Researcher: The target is a response regulator transcription factor from Gulosibacter, possibly one domain of it: MARIDVVIADQHHLVRAGFSLILQSLDGVNVAEADSVDGAVELVAKHRPRLVLISVKLGERSGFELTRRIRQLGEPQPRILIMVGSRDGDVAELVTRSGADGTVAKYATPEEIVASVRGAVAA

The starting binder is a nanobody, numbered sequentially along its chain: QVQLVESGGGLVQAGGTLKLSCAASGSSLSRVPMAWYRQAPGKQRELVASIGSFGNINYADSVKGRFTISKDNAENTLYLRMNSLKPEDTAVYYCKAIFRGWYSDYDYWGQGTQVTVSS

The predicted pose of the binder on its target:
């Protein structure tokens, strides 16, 4: 059975590939990628991952829109971290209002990314 | 370590009201799916009511309109208000919480509280 544990939603292929590579180094973690709001919703609904990483922007659409759509899918719910780039503004209020669980910086070191991801899922 | 402790059960006449509490320690119940189950003598444990991560609520058909589930995140406590009680509601009531980990879900159960409804 192909289990997907993490979905990464970002329109930029290099960001997705970088995060995927880091997360796949974790034992037993399977990652899927999406480059659009609709594609990400489909993956989350199908696979019910434990974690979704969502860029602030997904082309012309908002990662916060994607967050709200995921929260409407019912149980089981993933943890959601918003991936924040160096040029994104302060997003704390949008994170809270959308129902996301926190943030992770796109420019963080691999160790910081792993720590954020492990901290987001219970245990 | 997560612990769930139910209280508020007891003996009540048919038509009466009880409010069950399930106090949690060891972890926050915020965004944790929870449920009440019950088990009558000689029967299988059955779902009574559930509340999801973001507040979606479901009830068993047998209790709709009579029972109300709610959760107070500040008090870290799940509630079940039971109105218009019937003898058929007699059972041990259990609180359940579900936490998602990377590899499996973790179900935590309370020890249960007895509800007895006399005719």

Modeller: All structures and binding effects here are computed predictions, not measurements.

Researcher: The first step gives the binder tyrosine in place of Phe54, threonine in place of Gly101 and lysine in place of Ser104. How would you classify its effect on affinity?

Modeller: Predicted neutral, so the start remains the reference. In CDR2, Tyr54 keeps the ring's packing on target Arg71 and Gln77 and adds hydrogen bonds to Arg71 and Asp101. However, binder Arg31 loses its bond to target Gly99, perhaps offsetting that gain.

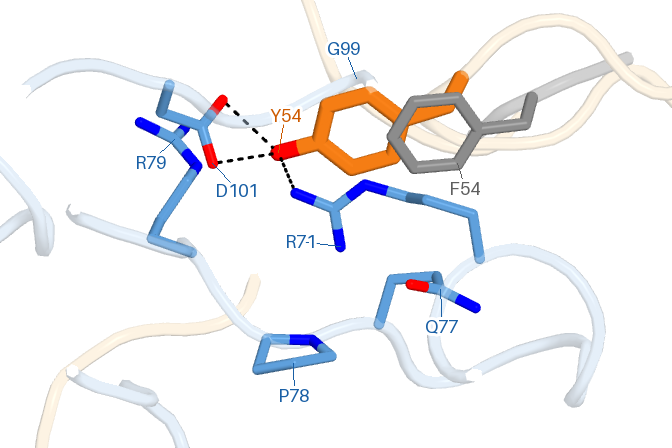
Tyrosine in place of Phe54 near Arg71 and Asp101, with the old side chain gray, the new orange and target residues blue. Only one of the repeated predictions is pictured each time, with dashes for its possible hydrogen bonds; the description keeps to bonds found in a majority of the models.

Researcher: Would isoleucine in place of Ser53, valine in place of Phe54 and glutamine in place of Gly101 loosen its grip?

Modeller: Yes, sharply, by prediction. No reliable pose emerges. Isoleucine lacks the hydroxyl that Ser53 offers target Glu75, and valine probably cannot match the ring's reach.

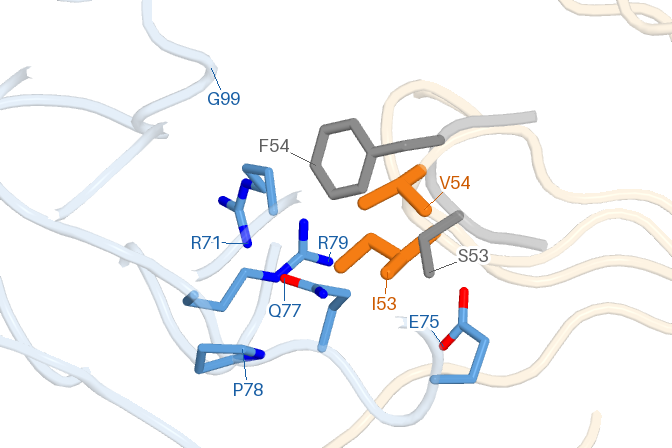
Isoleucine and valine at binder positions 53 and 54, near target Arg71, Glu75 and Gln77.

Researcher: How does binding change with alanine in place of Pro33, tyrosine in place of Phe54 and lysine in place of Ser104?

Modeller: Predicted binding rises, and this becomes the reference. Tyr54 hydrogen-bonds to target Arg71, Arg79 and Asp101. Ala33, in CDR1, only grazes target Glu75, where proline packed, and Lys104 stays peripheral. The tyrosine's bonds may help, but it also features in the neutral first step, so context seems to matter.

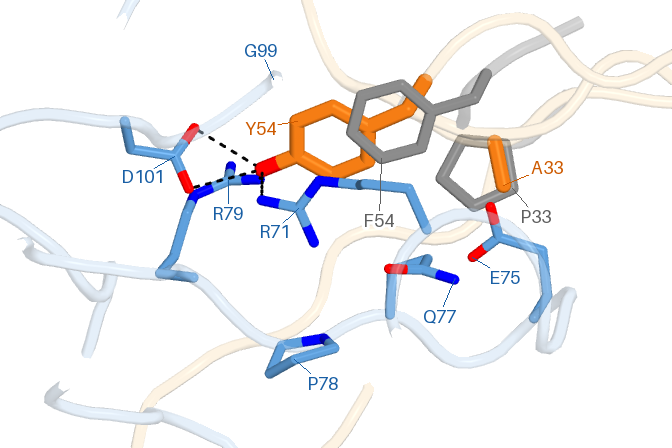
Tyrosine and alanine at binder positions 54 and 33, near target Glu75, Arg79 and Asp101.

Researcher: Is the binder improved by lysine in place of Asn58 and threonine in place of Gly101?

Modeller: It appears so in the predictions, and both carry forward. In CDR3, Thr101 keeps the backbone bond to target Arg50 and adds packing on Ala123, which glycine has no side chain to supply. Position 58 makes no lasting contact either way, so its share is unclear.

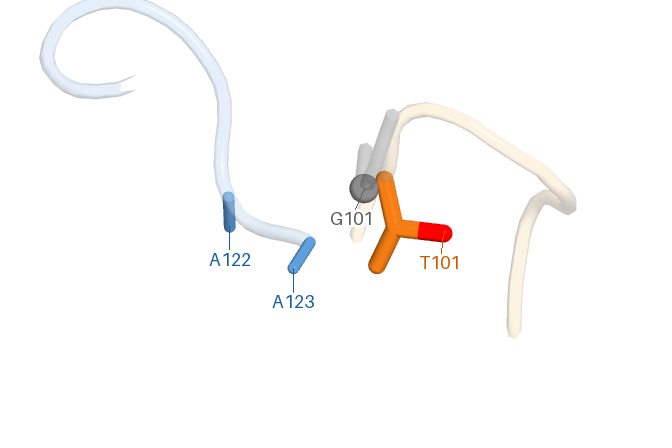
Threonine in place of Gly101, beside target Ala122 and Ala123.

Researcher: Classify tryptophan in place of Arg100, valine in place of Trp102 and glutamate in place of Tyr103.

Modeller: Strongly affinity-reducing, as modelled, with no dependable pose. Arg100 normally hydrogen-bonds to the backbone of target Arg48, Pro49 and Gln77, while Trp102 lies against the target's hydrophobic Val6, Leu51, Val117 and Val121. The replacements probably reproduce neither role.

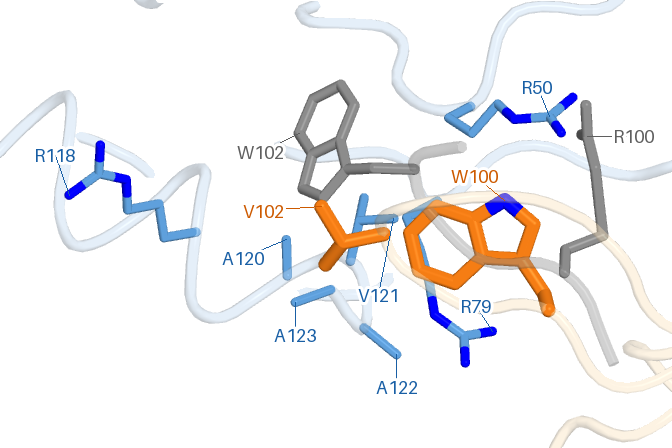
Tryptophan and valine at binder positions 100 and 102, overlaid on the reference pose near target Arg50 and Val121.

Researcher: Would it lose grip with alanine in place of Gly52, glycine in place of Ser53 and glycine in place of Arg100?

Modeller: Yes, its predicted grip weakens greatly, and placement becomes uncertain. The glycines remove side chains that bond to target Glu75 and to the backbone around Pro49, and may also make both binder loops floppier.

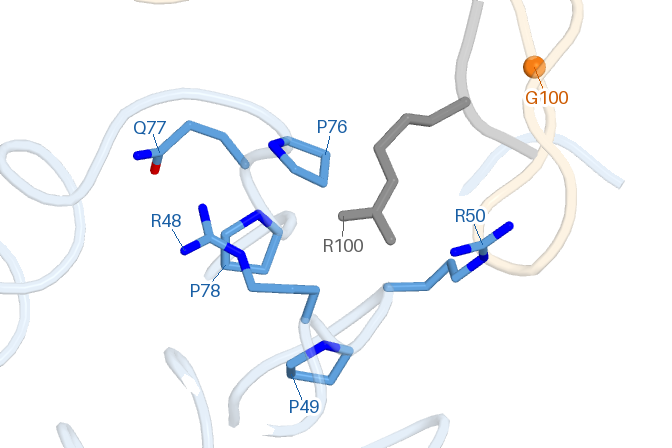
Glycine in place of Arg100, overlaid on the reference pose near target Arg48, Pro49 and Gln77.

Researcher: What is the effect of histidine in place of Gly52, tyrosine in place of Ser53 and arginine in place of Tyr54?

Modeller: They badly erode predicted binding, leaving no trustworthy pose. Two rings may crowd target Glu75, and Arg54 would bring positive charge toward target Arg71 and Arg79.

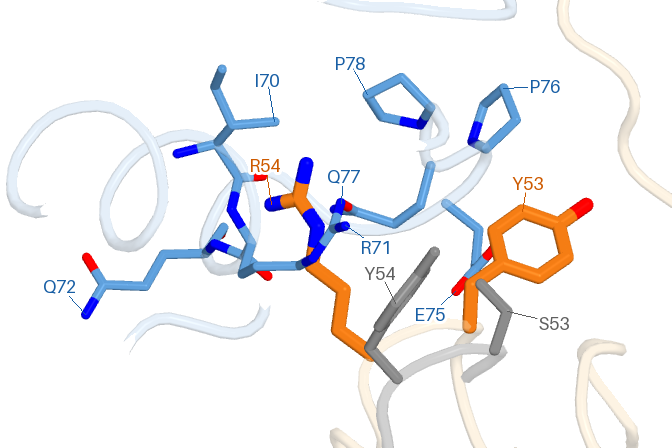
Tyrosine and arginine at binder positions 53 and 54, overlaid on the reference pose near target Arg71 and Glu75.

Researcher: Do lysine in place of Arg31, threonine in place of Ile98 and lysine in place of Tyr103 improve it?

Modeller: The predictions say yes, making this the reference. Lys31 keeps the packing on target Arg79 and forms a salt bridge with Asp101, a plausible source of the gain, though not isolated. Lys103 retains the backbone bond to target Arg3, and position 98 stays without steady contact.

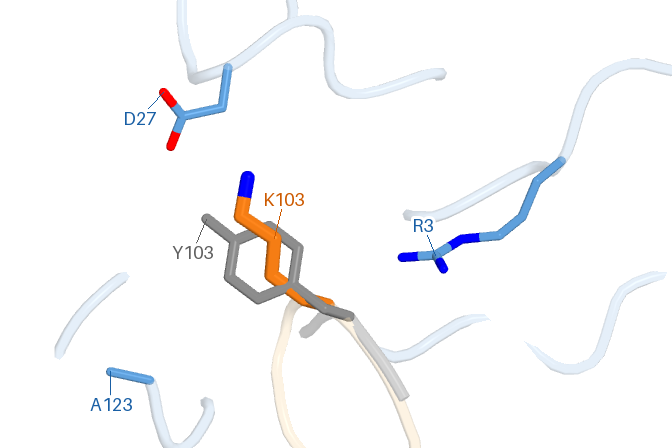
Lysine in place of Tyr103, near target Arg3, Asp27 and Ala123.

Researcher: How would you class leucine in place of Trp102, proline in place of Lys104 and glutamate in place of Tyr106?

Modeller: Heavily affinity-reducing, by prediction, without a credible pose. Leucine is hydrophobic but probably covers less of the target's patch than tryptophan. The other two positions make little or no contact, though proline could distort CDR3.

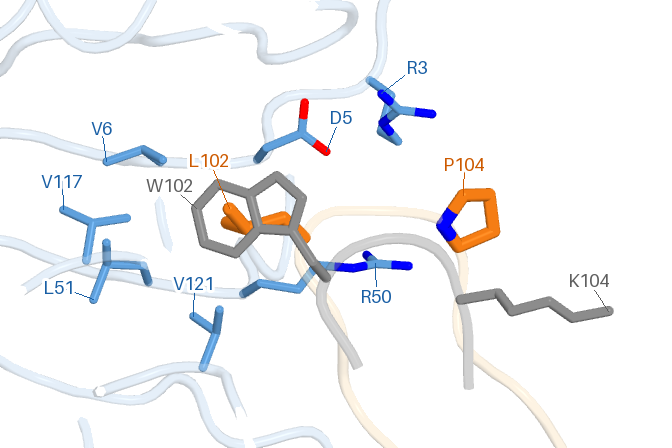
Leucine and proline at binder positions 102 and 104, near target Val6, Arg50 and Leu51.

Researcher: Would leucine in place of Tyr54 and arginine in place of Asn56 cost it grip?

Modeller: Yes, a great deal in the model, and the pose is unresolved. Leucine cannot supply tyrosine's hydrogen bonds or flat ring. Asn56 has no stable contact to lose, but arginine there might still interfere.

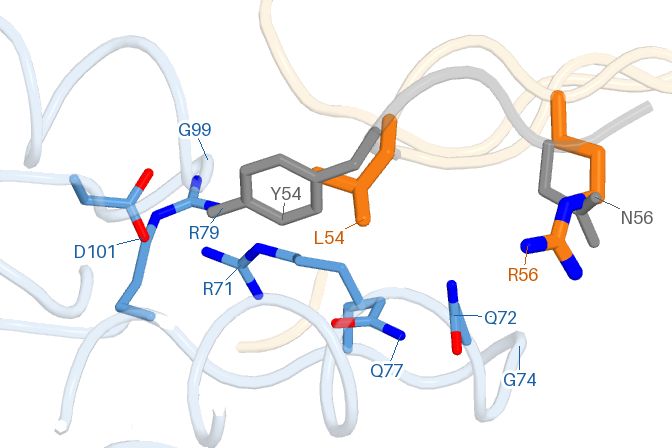
Leucine and arginine at binder positions 54 and 56, near target Arg71, Arg79 and Asp101.

Researcher: What happens with arginine in place of Lys31, phenylalanine in place of Tyr54 and aspartate in place of Lys103?

Modeller: Predicted binding falls steeply. Arg31 keeps the salt bridge but sits close to the like charges of target Arg71 and Arg79. Phe54 still packs but loses the hydrogen bonds. Asp103 loses the bond to target Arg3, and binder Trp102 slips off target Val6 and Leu51. Any of these could contribute.

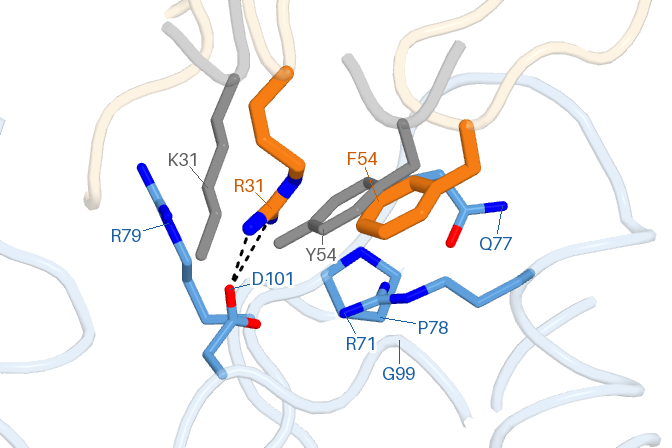
Phenylalanine and arginine at binder positions 54 and 31, near target Arg71, Arg79 and Asp101.

Researcher: Is it better with glutamate in place of Arg100 and tyrosine in place of Trp102?

Modeller: Apparently not: computed binding is far worse, with no settled pose. Glutamate might seem suited to nearby target Arg50, but it cannot donate arginine's hydrogen bonds to the target backbone. Tyrosine also offers a smaller, more polar ring to the hydrophobic patch.

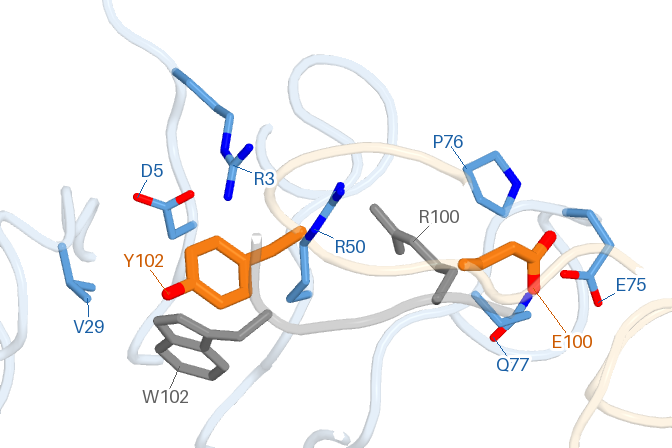
Glutamate and tyrosine at binder positions 100 and 102, overlaid on the reference pose near target Arg50 and Gln77.

Researcher: Classify lysine in place of Gly52, histidine in place of Tyr54 and asparagine in place of Lys104.

Modeller: Predicted to reduce affinity severely, with placement unreliable. Histidine may be too short for tyrosine's bonds, and lysine may not fit where glycine skims target Glu75, despite the attractive charge.

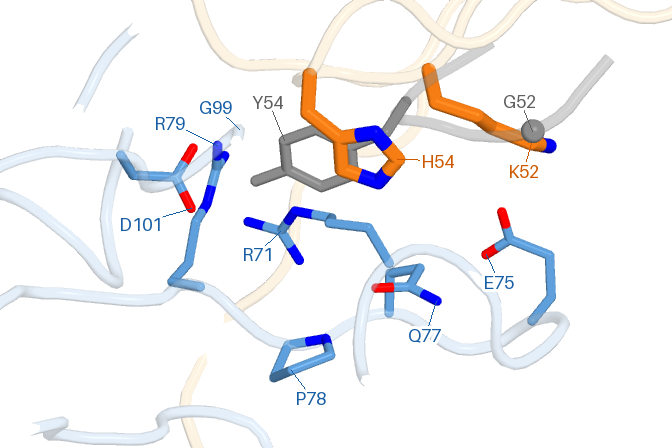
Histidine and lysine at binder positions 54 and 52, near target Arg71, Glu75 and Asp101.

Researcher: Would its hold loosen with tyrosine in place of Lys31 and isoleucine in place of Thr101?

Modeller: Yes, drastically, the model suggests, and no convincing pose remains. Tyrosine cannot form the salt bridge to target Asp101, and isoleucine may be too bulky where threonine meets target Ala122 and Ala123.

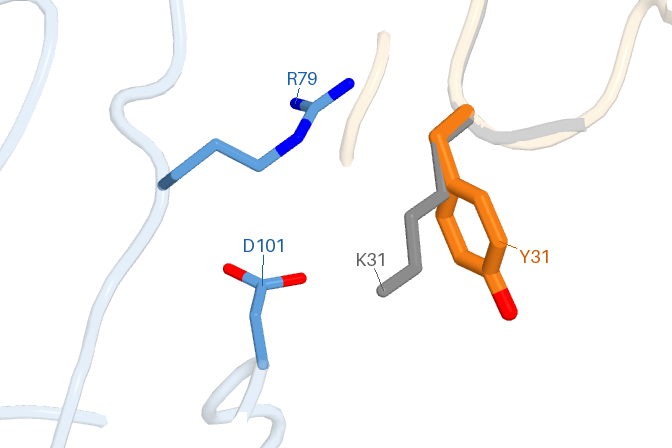
Tyrosine in place of Lys31, overlaid on the reference pose near target Arg79 and Asp101.

Researcher: How do arginine in place of Tyr54, isoleucine in place of Lys103 and lysine in place of Asp105 change binding?

Modeller: They greatly weaken predicted binding and leave the pose in doubt. Lys105 would turn a salt bridge with target Arg50 into likely repulsion, while Arg54 again faces target arginines.

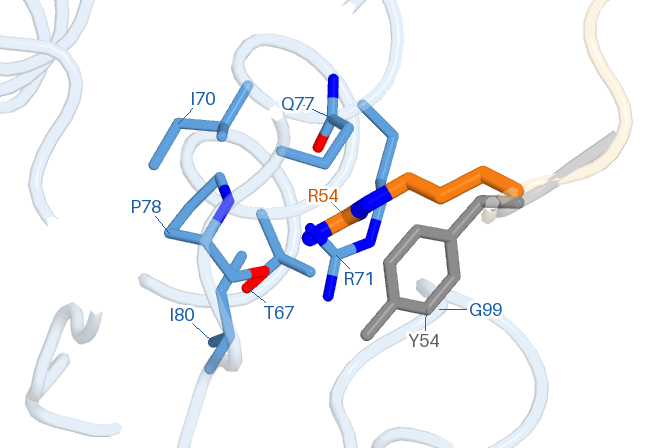
Arginine in place of Tyr54, overlaid on the reference pose near target Arg71 and Gln77.

Researcher: Is it improved by glutamine in place of Lys31, arginine in place of Ala33 and tyrosine in place of Trp102?

Modeller: It appears not: predicted binding is much worse, with no firm pose. Glutamine lacks the charge for target Asp101, arginine may crowd Glu75, and tyrosine probably underfills the hydrophobic patch.

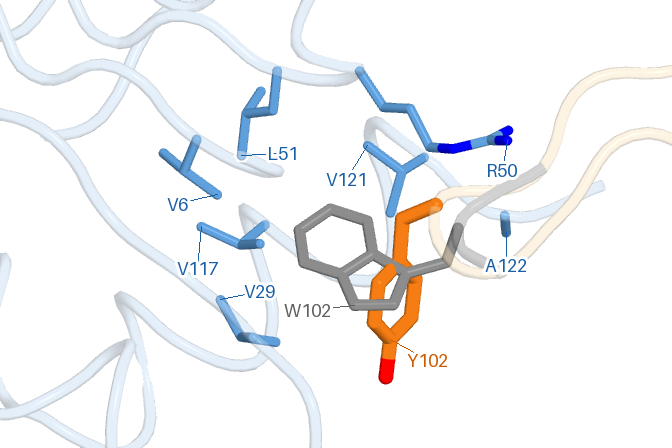
Tyrosine in place of Trp102, near target Val6, Leu51, Val117 and Val121.

Researcher: How would you class arginine in place of both Lys103 and Lys104?

Modeller: Neutral, by prediction, so the reference stands. Position 103 loses its backbone bond to target Arg3, and both arginines merely brush target Arg50. These peripheral positions seem to tolerate a swap that preserves charge.

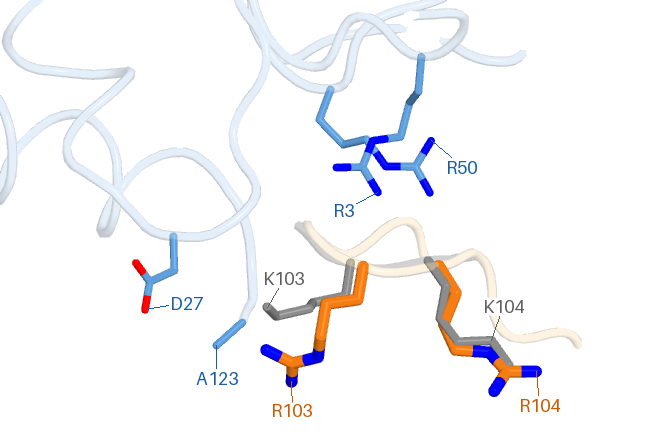
Arginines at binder positions 103 and 104, near target Arg3 and Arg50.

Researcher: Would lysine in place of Gly52 and aspartate in place of Lys103 weaken its grip?

Modeller: Yes, predicted grip drops sharply, with no clear pose. Lys52 may crowd CDR2, and Asp103 could be repelled by target Asp27. Each also appears in an earlier unfavorable combination, but neither is seen alone.

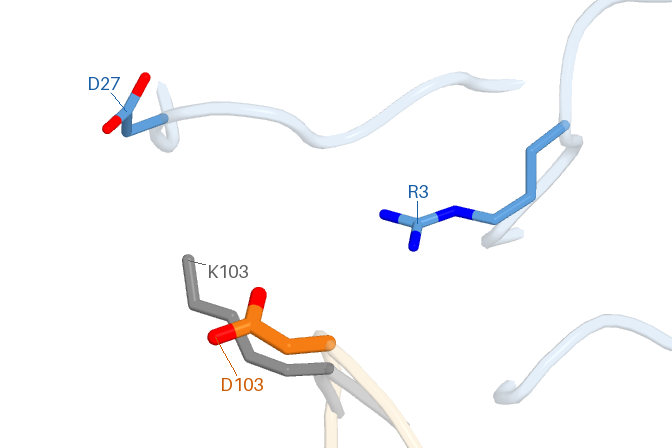
Aspartate in place of Lys103, near target Arg3 and Asp27.

Researcher: Which design is best overall?

Modeller: The reference from step eight, which also carries the mutations of steps three and four. It is predicted to bind far better than the start, with moderate confidence in its interface: QVQLVESGGGLVQAGGTLKLSCAASGSSLSKVAMAWYRQAPGKQRELVASIGSYGNIKYADSVKGRFTISKDNAENTLYLRMNSLKPEDTAVYYCKATFRTWKKDYDYWGQGTQVTVSS

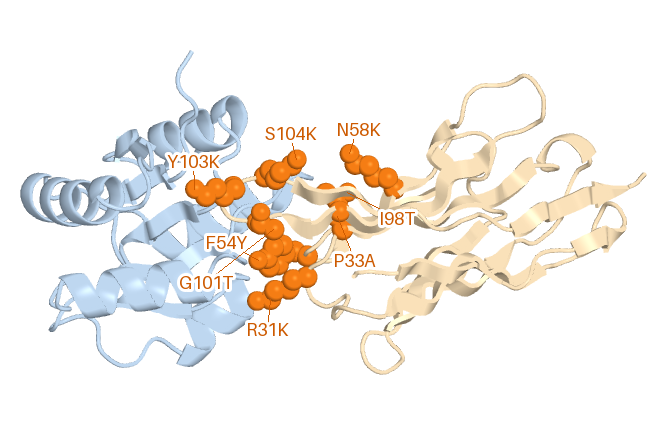
The final complex, with the target pale blue, the binder pale orange and mutated side chains as orange spheres.

Researcher: What does this target want from a binder?

Modeller: The predictions favor a large hydrophobic ring, Trp102, against target Val6, Leu51, Val117 and Val121, with Arg100 donating hydrogen bonds to the target backbone. Binder Thr101 supplies modest packing at the target's C-terminus, and Asp105 pairs with target Arg50. Around target Arg71, Arg79 and Asp101, they favor Tyr54 for its ring and hydroxyl, and Lys31 for its salt bridge. Near target Glu75, small binder residues fit: Ala33, Gly52 and hydrogen-bonding Ser53.

They argue against shrinking position 102, replacing Arg100 or Tyr54, adding bulk at 52 or 53, and placing an acid at 103 or a positive charge at 105. Because the mutations come in groups, each preference remains an inference.